The target is a DUF4286 domain-containing protein from an unclassified member of the Bacteroidota.

Target sequence: MGEGPPNENQRSKTETPERETPTPKPPRMVIYEVNLAVESDRVNEYSAWLEEHVREMLELDGFENAALYARSSPEDTPDEDADAPDRVPEGERHWTVHYHLDSREALDRYLDEDADAMRADADSGGSGGAFFDSATVTERRVLESRKVFSHQER

The binder is a nanobody (VHH) of 124 residues, with the starting sequence: QVQLVESGGGLVQAGGSLRLSCAASRRTDSLKAMAWFRQAPGKEREFVAKIGLKAGTTTYGDSVKGRFTISRDKGKNTVYLQMDSLKPEDTAVYYCAAARRYYGSVSESLFDYWGQGTQVTVSS

Backbone model:
């Protein structure tokens, strides 16, 4: 009997597993949302750093793209915003980064293995001594797709 | 396993330029970052530059920022270090390194594969 899959375990690999894998499930995309408060007098400096940081995040496995948003109230009028002012409280601006990940597993891996290192770089090394005093992460959320609506669903 | 082969080192006068190359001995899609480190005699190994292989993000050590440029061949695991405005303190053995994961940190312990190094000597 002594065949077992010893030397031909390579064969069993080709015979068995992948044929039983069904058509791949659609990926369950998630958004990792990071909400920020940024001191208004440091906005330009922080924005430059943040854009480089966001691009670096895209190096991580499973991070597909990202978008940076400014948050404002619905009561703000867009035409008046062309003139500059602000529902934003004196002294700070509110931004949101959405990181689009290809799966929840990718997010979990980032949180378990990478987040401390990426956050420590923000604290110390790459900024030449500048620290968190110009911006605060106010909230982190995970958004998981439930349903997508479009004009062409019919 | 992956072997990294550096080339392009040599002797150059201060103010001159050199370009180093580093190629993996085999194509592998598992590499996520490549970097250059350097070590002068009697000193600790120092980070020089890193490039992410997915998005092309570059990071530089403070002492070389503005003078050195890391780049890569698209589609290959080959990176280059263009070194301009060279100074005598750039004299060192330059090591290529590669990692199977991208990290924001640049600690040498985060790199899985290392080349044997190439000598760069900058004379006055």
């Amino acid at each position: 009997m002594g065949e077992g899959p010893p030397n031909e375990n390579q064969r069993s690999k080709t015979e068995t597993p992948e044929r039983e894998t069904p058509t791949p499930k659609p990926p369950r995309m998630v958004i990792y949302e990071v909400n920020l408060a940024v001191e208004s007098d440091r906005v330009n400096e922080y924005s430059a750093w943040l854009e480089e940081h966001v691009r670096e995040m895209l190096e991580l496995d499973g991070f597909e793209n990202a978008a940076l948003y400014a948050r404002s109230s619905p009561e703000d009028t867009p035409d008046e915003d062309a003139d500059a002012p602000d529902r934003v409280p004196e002294g700070e601006r509110h931004w949101t980064v959405h990181y689009h990940l290809d799966s929840r597993e990718a997010l979990d891996r980032y949180l378990d293995e990478d987040a401390d290192a990426m956050r420590a770089d923000a604290d110390s090394g790459g900024s030449g001594g500048a620290f968190f005093d110009s911006a605060t992460v106010t909230e982190r959320r995970v958004l998981e797709s439930r349903k997508v609506f479009s004009h062409q669903e019919r | 396993q992956v072997q990294l082969v550096e080339s392009g080192g040599g002797l150059v006068q201060a103010g001159g330029s050199l370009r180093l190359s580093c190629a993996a001995s085999r194509r592998t899609d598992s590499l996520k970052a490549m970097a250059w480190f350097r070590q002068a005699p009697g000193k600790e190994r120092e980070f020089v530059a890193k490039i992410g292989l997915k998005a092309g993000t570059t990071t530089y050590g403070d002492s070389v920022k503005g003078r050195f440029t890391i780049s890569r061949d698209k589609g290959k695991n080959t990176v280059y270090l263009q070194m301009d405005s060279l100074k005598p303190e750039d004299t060192a053995v330059y090591y290529c390194a590669a990692a199977r994961r991208y990290y924001g940190s640049v600690s040498e312990s985060l790199f899985d594969y290392w080349g044997q190094g190439t000598q760069v000597t900058v004379s006055s």

Residues are numbered sequentially along each chain. The site on the target is largely helical and strongly acidic. One helix presents Glu56, Leu58 and Glu59 and leads into a loop carrying Leu60 and Asp61, while a second helical stretch supplies Glu113, Asp114, Ala117, Met118 and Asp121.

In the starting complex, the binder's CDR2 gathers around target Glu59, CDR3 spans both helical stretches, and Lys32 of CDR1 forms a salt bridge with target Asp61. All structures here are computer-generated, and all effects on binding are predicted from them rather than measured. Each design is made from the best one so far, called the reference, and compared with it.

## Gly56→Arg

The predicted effect of Gly56→Arg on affinity is strongly detrimental. In the reference, this CDR2 glycine forms a backbone hydrogen bond with target Glu59; with arginine, the binder cannot be placed reliably. A positive charge might seem suited to an acidic site, but the loop probably depends on glycine's small size or conformational freedom.

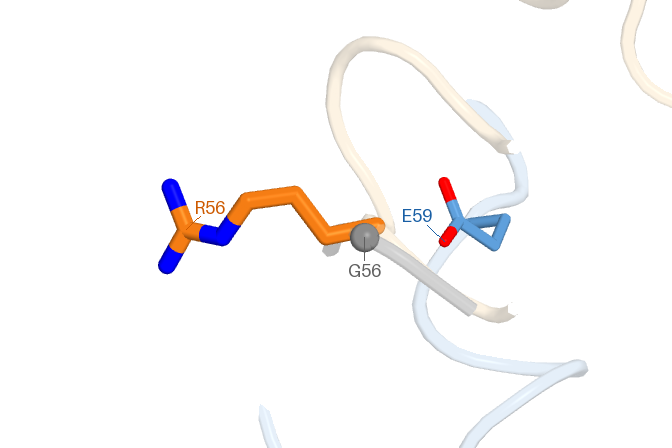
Gly56→Arg overlaid on the reference pose near target Glu59, with the old side chain in gray, the new one in orange and target residues in blue. In every panel, a dashed line is a polar contact in that particular model; the text goes by what most predictions agree on, which may be fewer bonds.

## Gly52→Met + Arg101→Ser

Variant Gly52→Met + Arg101→Ser is predicted to behave as a severely compromised binder. Gly52 in CDR2 only grazes target Glu59, whereas Arg101 in CDR3 forms salt bridges with target Glu113 and Asp114. The variant yields no credible complex. Added bulk at 52 or lost charge at 101 could each be responsible, and this design cannot separate them.

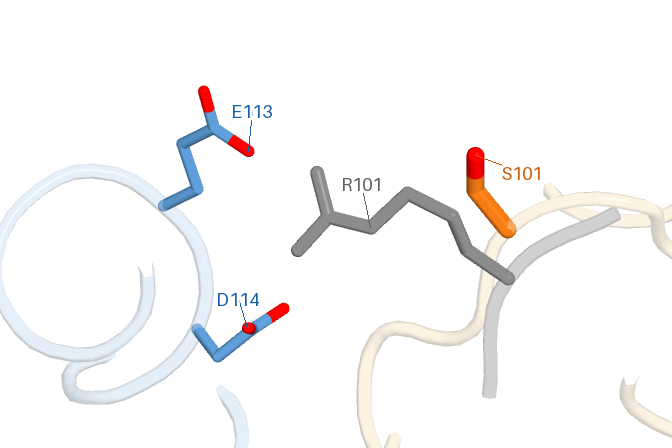
Arg101→Ser overlaid on the reference pose, with target Glu113 and Asp114.

## Tyr102→Lys

Were the binder to take on Tyr102→Lys, the expected result would be a large loss of binding. The CDR3 tyrosine hydrogen-bonds to target Glu56 and rests against both Glu56 and Glu59. With lysine, no dependable binding mode emerges, which suggests that a flexible chain of complementary charge cannot substitute for the packing of a ring.

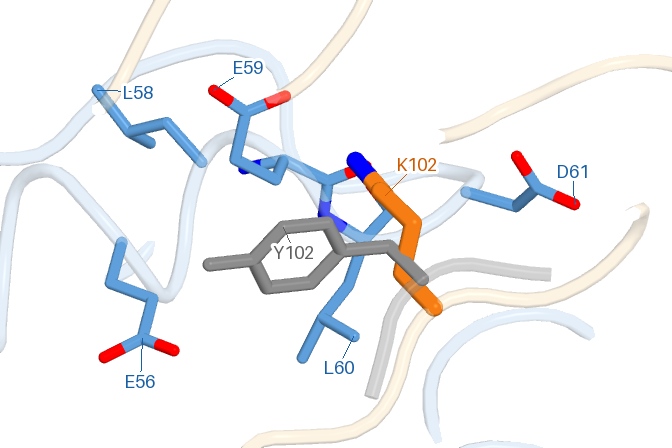
Tyr102→Lys overlaid on the reference pose, with target Glu56, Glu59 and Leu60.

## Ala55→Phe + Tyr102→Phe

The computed effect of Ala55→Phe + Tyr102→Phe on affinity is detrimental. Phe55 in CDR2 keeps alanine's contacts with target Glu59 and adds Leu58. Phe102 reaches target Leu60 but, lacking a hydroxyl, gives up the hydrogen bond to Glu56.

The binder also shifts. Its Gly104 gains a backbone hydrogen bond to target Asp114, but Lys32 loses its salt bridge, Lys54 loses contacts with target Leu58 and Leu60, and Arg101 approaches the like-charged target Arg109. These costs appear to outweigh the new contacts, although neither replacement can be blamed alone.

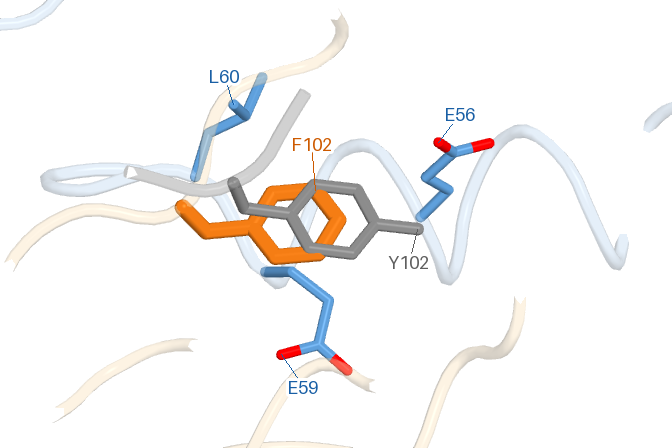
Tyr102→Phe with target Glu56, Glu59 and Leu60.

## Gly52→Arg

Variant Gly52→Arg is modelled as a much poorer binder. The glycine scarcely contacts target Glu59, yet replacing it alone leaves the complex without a reliable arrangement. A residue with few contacts can still matter, here perhaps because a long side chain crowds or reshapes CDR2.

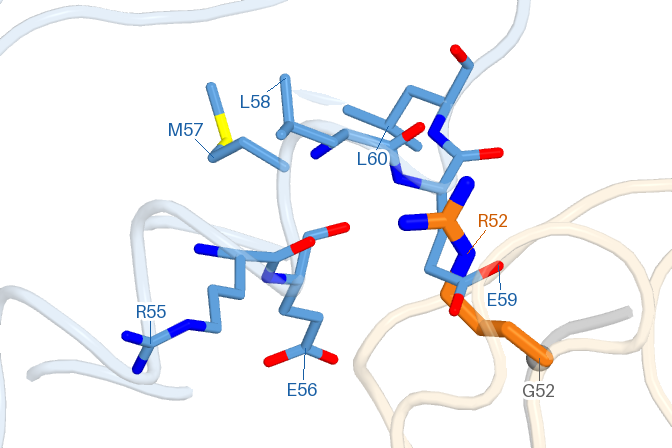
Gly52→Arg overlaid on the reference pose, with target residues Arg55 to Leu60.

## Gly104→His

Were the binder to adopt Gly104→His, the predicted result would be an improvement in binding. Gly104 in CDR3 makes only glancing contact with target Glu56, Met118 and Asp121. Histidine hydrogen-bonds to Glu56 and lies against Glu56, Ala117 and Met118. Its ring appears to fill vacant space between the helices while offering a polar partner to the carboxylate. This design becomes the reference.

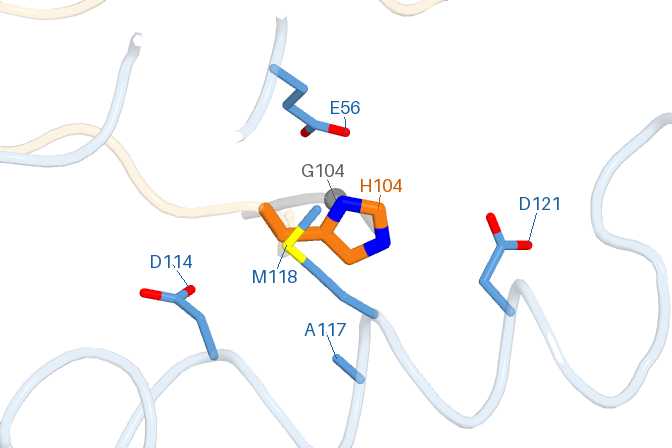
Gly104→His with target Glu56, Ala117, Met118 and Asp121.

## Lys54→Val

The expected effect of Lys54→Val on affinity is highly detrimental. Lys54 in CDR2 hydrogen-bonds to the backbone of target Leu58, Leu60 and Phe63, and its own backbone bonds to Glu59. The valine variant cannot be positioned with confidence. Exposed carbonyls at the end of a helix suit a hydrogen-bond donor, which valine's side chain lacks, and its branching near the backbone may also strain the loop.

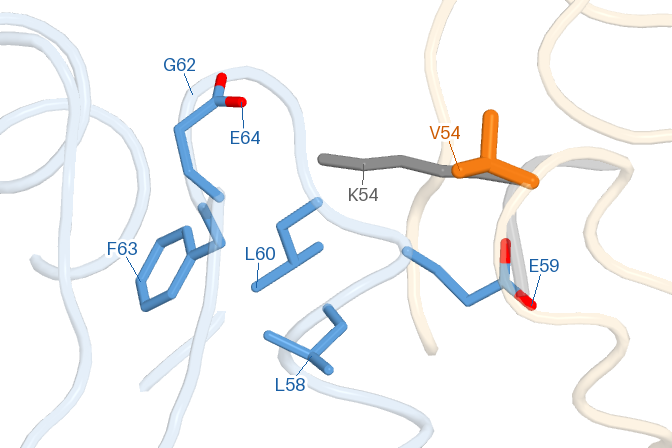
Lys54→Val overlaid on the reference pose, with target Leu58, Glu59, Leu60 and Phe63.

## Ala55→Leu

Variant Ala55→Leu is predicted to bind about as well as the reference. Leucine preserves the backbone hydrogen bond and packing with target Glu59 and extends to target Leu58. The extra nonpolar contact brings no evident gain, so alanine stays.

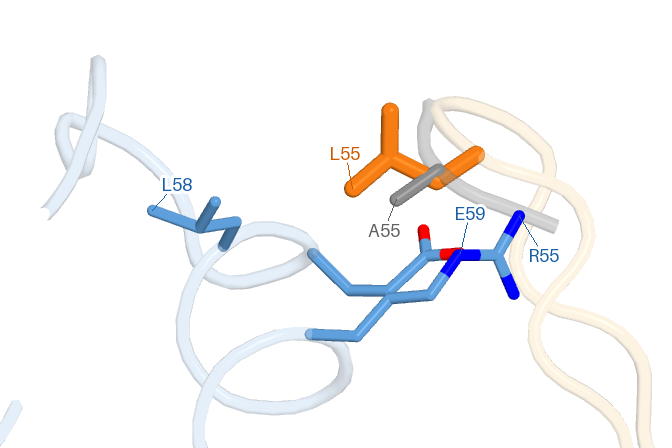
Ala55→Leu with target Arg55, Leu58 and Glu59.

## Gly52→Lys + Gly56→Lys

With Gly52→Lys + Gly56→Lys, the computed result would be a major loss of binding. Both glycines lie by target Glu59, Gly56 bonding to it through the backbone, and the variant gives no trustworthy complex. As with the separate arginine replacements, the likely explanation is that this loop cannot accommodate long side chains, however attractive their charge.

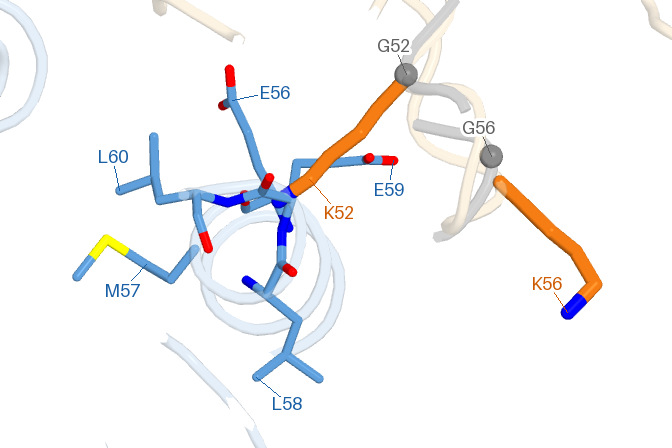
Gly52→Lys + Gly56→Lys overlaid on the reference pose, with target residues Glu56 to Leu60.

## His104→Asn

The modelled effect of His104→Asn on affinity is detrimental. Asparagine still touches target Glu56 and Met118 and now meets Asp121, but the hydrogen bond to Glu56 disappears. Contact with target Ala117 passes to binder Tyr103. The smaller amide seems unable to reproduce the ring's combination of reach and packing.

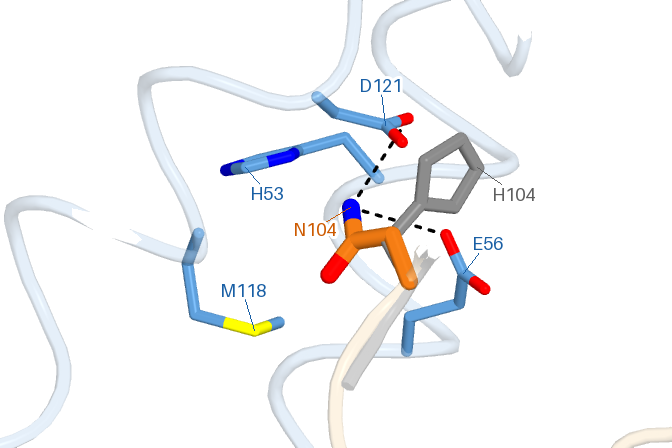
His104→Asn with target Glu56, Met118 and Asp121, the earlier binder overlaid on the new pose.

## Thr57→Ser + Tyr102→Pro

Variant Thr57→Ser + Tyr102→Pro is predicted to behave as an improved binder. Ser57 in CDR2 retains threonine's backbone and side-chain hydrogen bonds to target Glu59, while its packing moves from target Glu56 and Glu59 to Arg55. Pro102 gives up the tyrosine's hydrogen bond but stays against target Glu56 and Glu59 and reaches the nonpolar Leu60 and Met118.

The binder settles into a different pose. Its Lys50 gains a salt bridge with target Glu56, its Leu53 backbone bonds to Glu59, and its Arg101 bonds to the backbone of Glu113. In exchange, binder Lys54, Ala55 and His104 lose packing with target Leu58, Glu59 and Met118, respectively. Smaller side chains and a stiffer CDR3 may permit this fit, but the credit belongs to the pair. Both replacements join His104 in the new reference.

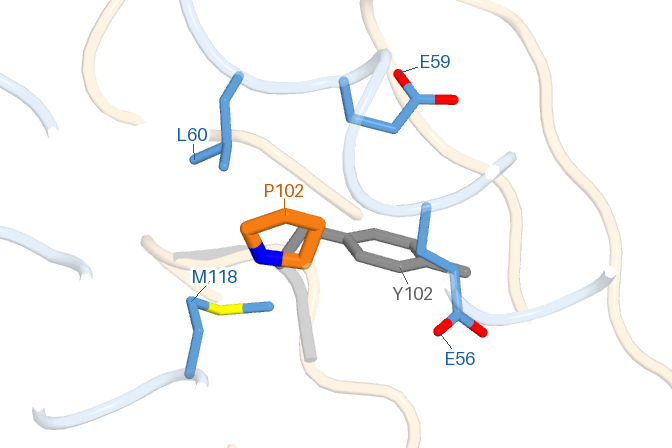
Tyr102→Pro with target Glu56, Glu59, Leu60 and Met118, the earlier binder overlaid on the new pose.

## Ala55→His

Were the binder to take on Ala55→His, a loss of binding would be expected. Histidine keeps alanine's contacts, adds a hydrogen bond to the backbone of target Leu58 and leans on Glu59. However, binder Ser57 loses its backbone bond to Glu59 and its packing with target Arg55. The local gain apparently comes at the expense of the rest of the loop.

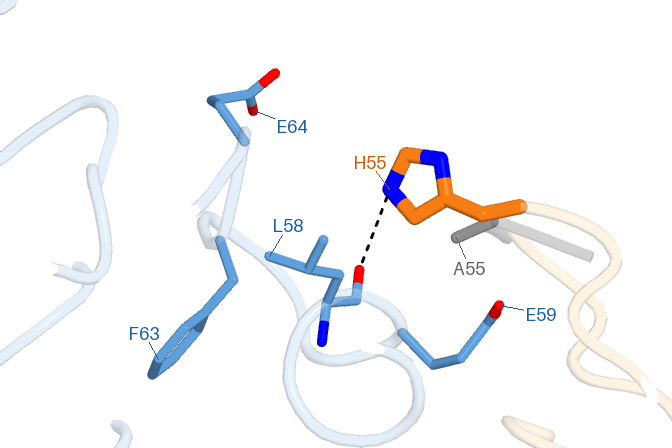
Ala55→His with target Leu58, Glu59, Phe63 and Glu64.

## Lys54→Asn

Essentially no effect on affinity is expected from Lys54→Asn. Lysine's bonds to the backbone of target Leu58, Leu60 and Phe63 give way to a bond to the backbone of Glu59, while the other Glu59 contacts persist. Set beside the valine result, this suggests that a polar donor matters more here than positive charge. The reference keeps lysine.

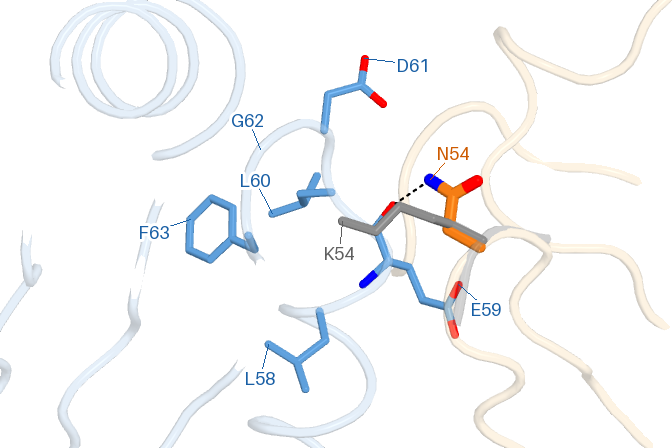
Lys54→Asn with target residues Leu58 to Phe63.

## His104→Tyr

Variant His104→Tyr is computed to be a compromised binder. In the current pose, His104 sits against target Trp49, Glu52 and Glu56, and its backbone bonds to Asp121. Tyrosine preserves all of this but lacks histidine's hydrogen bond to Glu56. Asparagine loses the same bond, strengthening the inference that it underlies histidine's advantage.

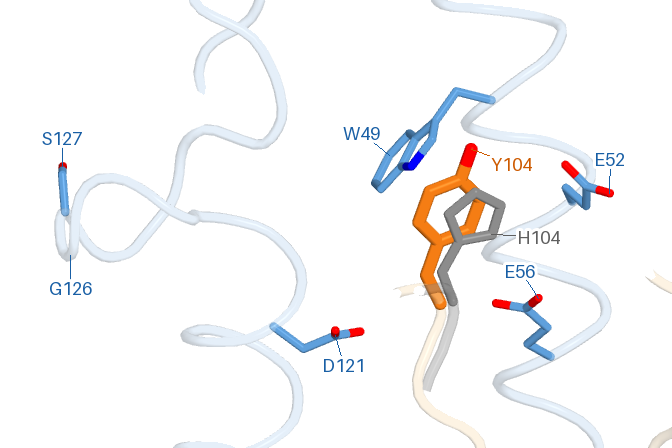
His104→Tyr with target Trp49, Glu52, Glu56 and Asp121.

## Leu53→Ile

Were the binder to carry Leu53→Ile, the predicted result would be no appreciable change in binding. Either residue engages target Glu59 through the CDR2 backbone, so the altered branching plausibly matters little. Leucine is retained.

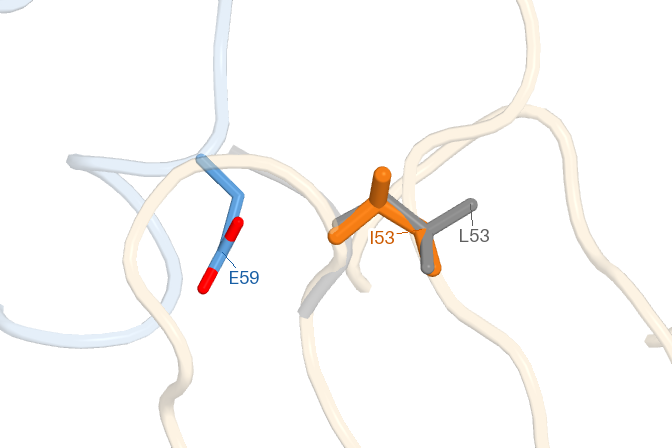
Leu53→Ile with target Glu59.

## Pro102→Gly

The predicted effect of Pro102→Gly on affinity is severely detrimental. Proline nestles among target Glu56, Glu59, Leu60 and Met118, whereas the glycine variant finds no convincing placement. Glycine removes both the packing surface and the backbone restraint, so small size alone does not appear sufficient here.

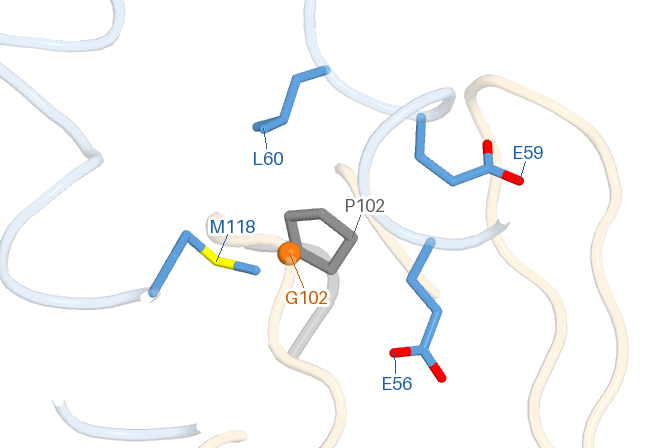
Pro102→Gly overlaid on the reference pose, with target Glu56, Glu59, Leu60 and Met118.

## Ala55→Leu + Pro102→Phe

Variant Ala55→Leu + Pro102→Phe is modelled as a weaker binder. Leu55 adds packing with target Glu59, and binder Lys54 regains it with Leu58, but Phe102 loses proline's contacts with target Leu60 and Met118. The binder's Lys50 salt bridge also disappears, as do the backbone bonds from its Leu53 and Gly56 to Glu59. Because Ala55→Leu alone is neutral in an earlier reference, phenylalanine is the likelier cause, though it is not isolated here.

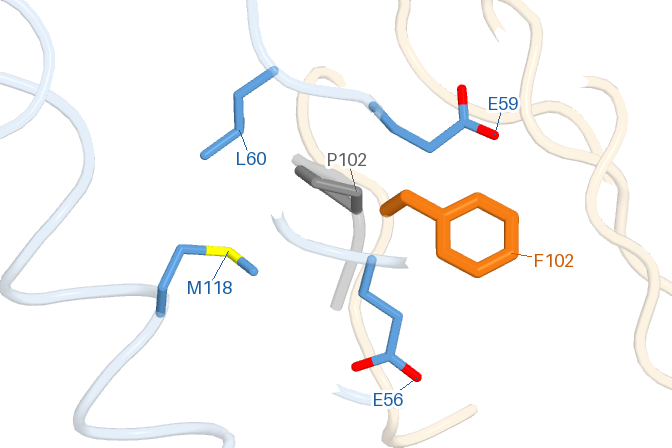
Pro102→Phe with target Glu56, Glu59, Leu60 and Met118.

## Lys54→Trp

Were the binder to acquire Lys54→Trp, the expected result would be a large loss of binding. Lysine reaches the backbone of target Leu58, Leu60 and Phe63, but tryptophan yields no reliable complex. Although indole can donate a hydrogen bond, it is probably too bulky and rigid for a position that accepts lysine or asparagine.

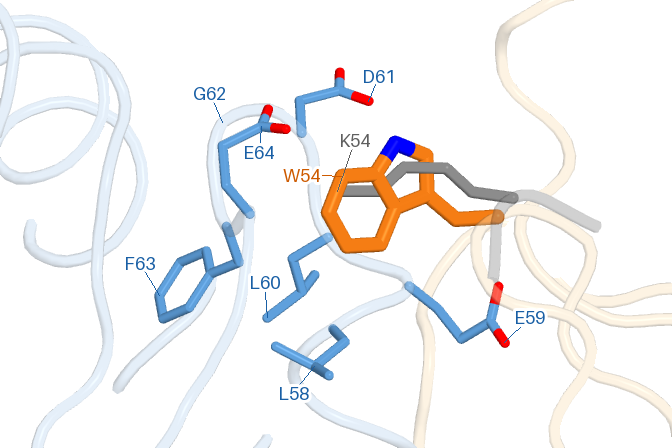
Lys54→Trp overlaid on the reference pose, with target residues Leu58 to Glu64.

## The resulting interface

The best design carries Thr57→Ser + Tyr102→Pro + Gly104→His. It is predicted to bind far better than the starting nanobody, with moderate confidence in the modelled interface.

Final sequence: QVQLVESGGGLVQAGGSLRLSCAASRRTDSLKAMAWFRQAPGKEREFVAKIGLKAGSTTYGDSVKGRFTISRDKGKNTVYLQMDSLKPEDTAVYYCAAARRPYHSVSESLFDYWGQGTQVTVSS

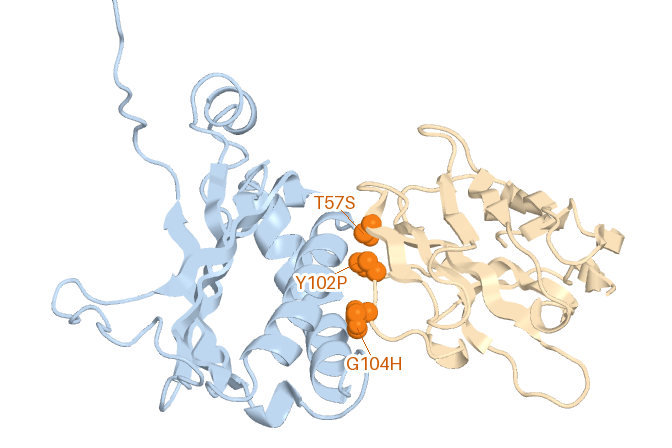
The whole final complex, with the target in pale blue, the binder in pale orange and side chains that differ from the start as orange spheres.

The predictions favor a binder whose CDR2 backbone, from position 53 to 57, hydrogen-bonds to target Glu59. That arrangement is best served by glycine at 52 and 56, a polar donor such as lysine or asparagine at 54, and a small hydroxyl side chain at 57. Alanine suffices at 55, where leucine is tolerated, and position 53 accepts leucine or isoleucine.

In CDR3, they favor compact, rigid proline at 102, introduced together with Ser57, against target Leu60 and Met118, and histidine at 104 to combine packing with a hydrogen bond to target Glu56. Binder Tyr103 and Ser105 engage the region around target Asp121, while Lys32, Lys50 and Arg101 pair with target Asp61, Glu56 and Asp114, respectively.

The replacements to avoid are valine or tryptophan at 54, histidine at 55, glycine and probably phenylalanine at 102, and those at 104 that forfeit the bond to Glu56. Despite the acidity of the site, long basic side chains at 52, 56 or 102 are also strongly disfavored, so positive charge appears useful only where the shape of the loops accommodates it.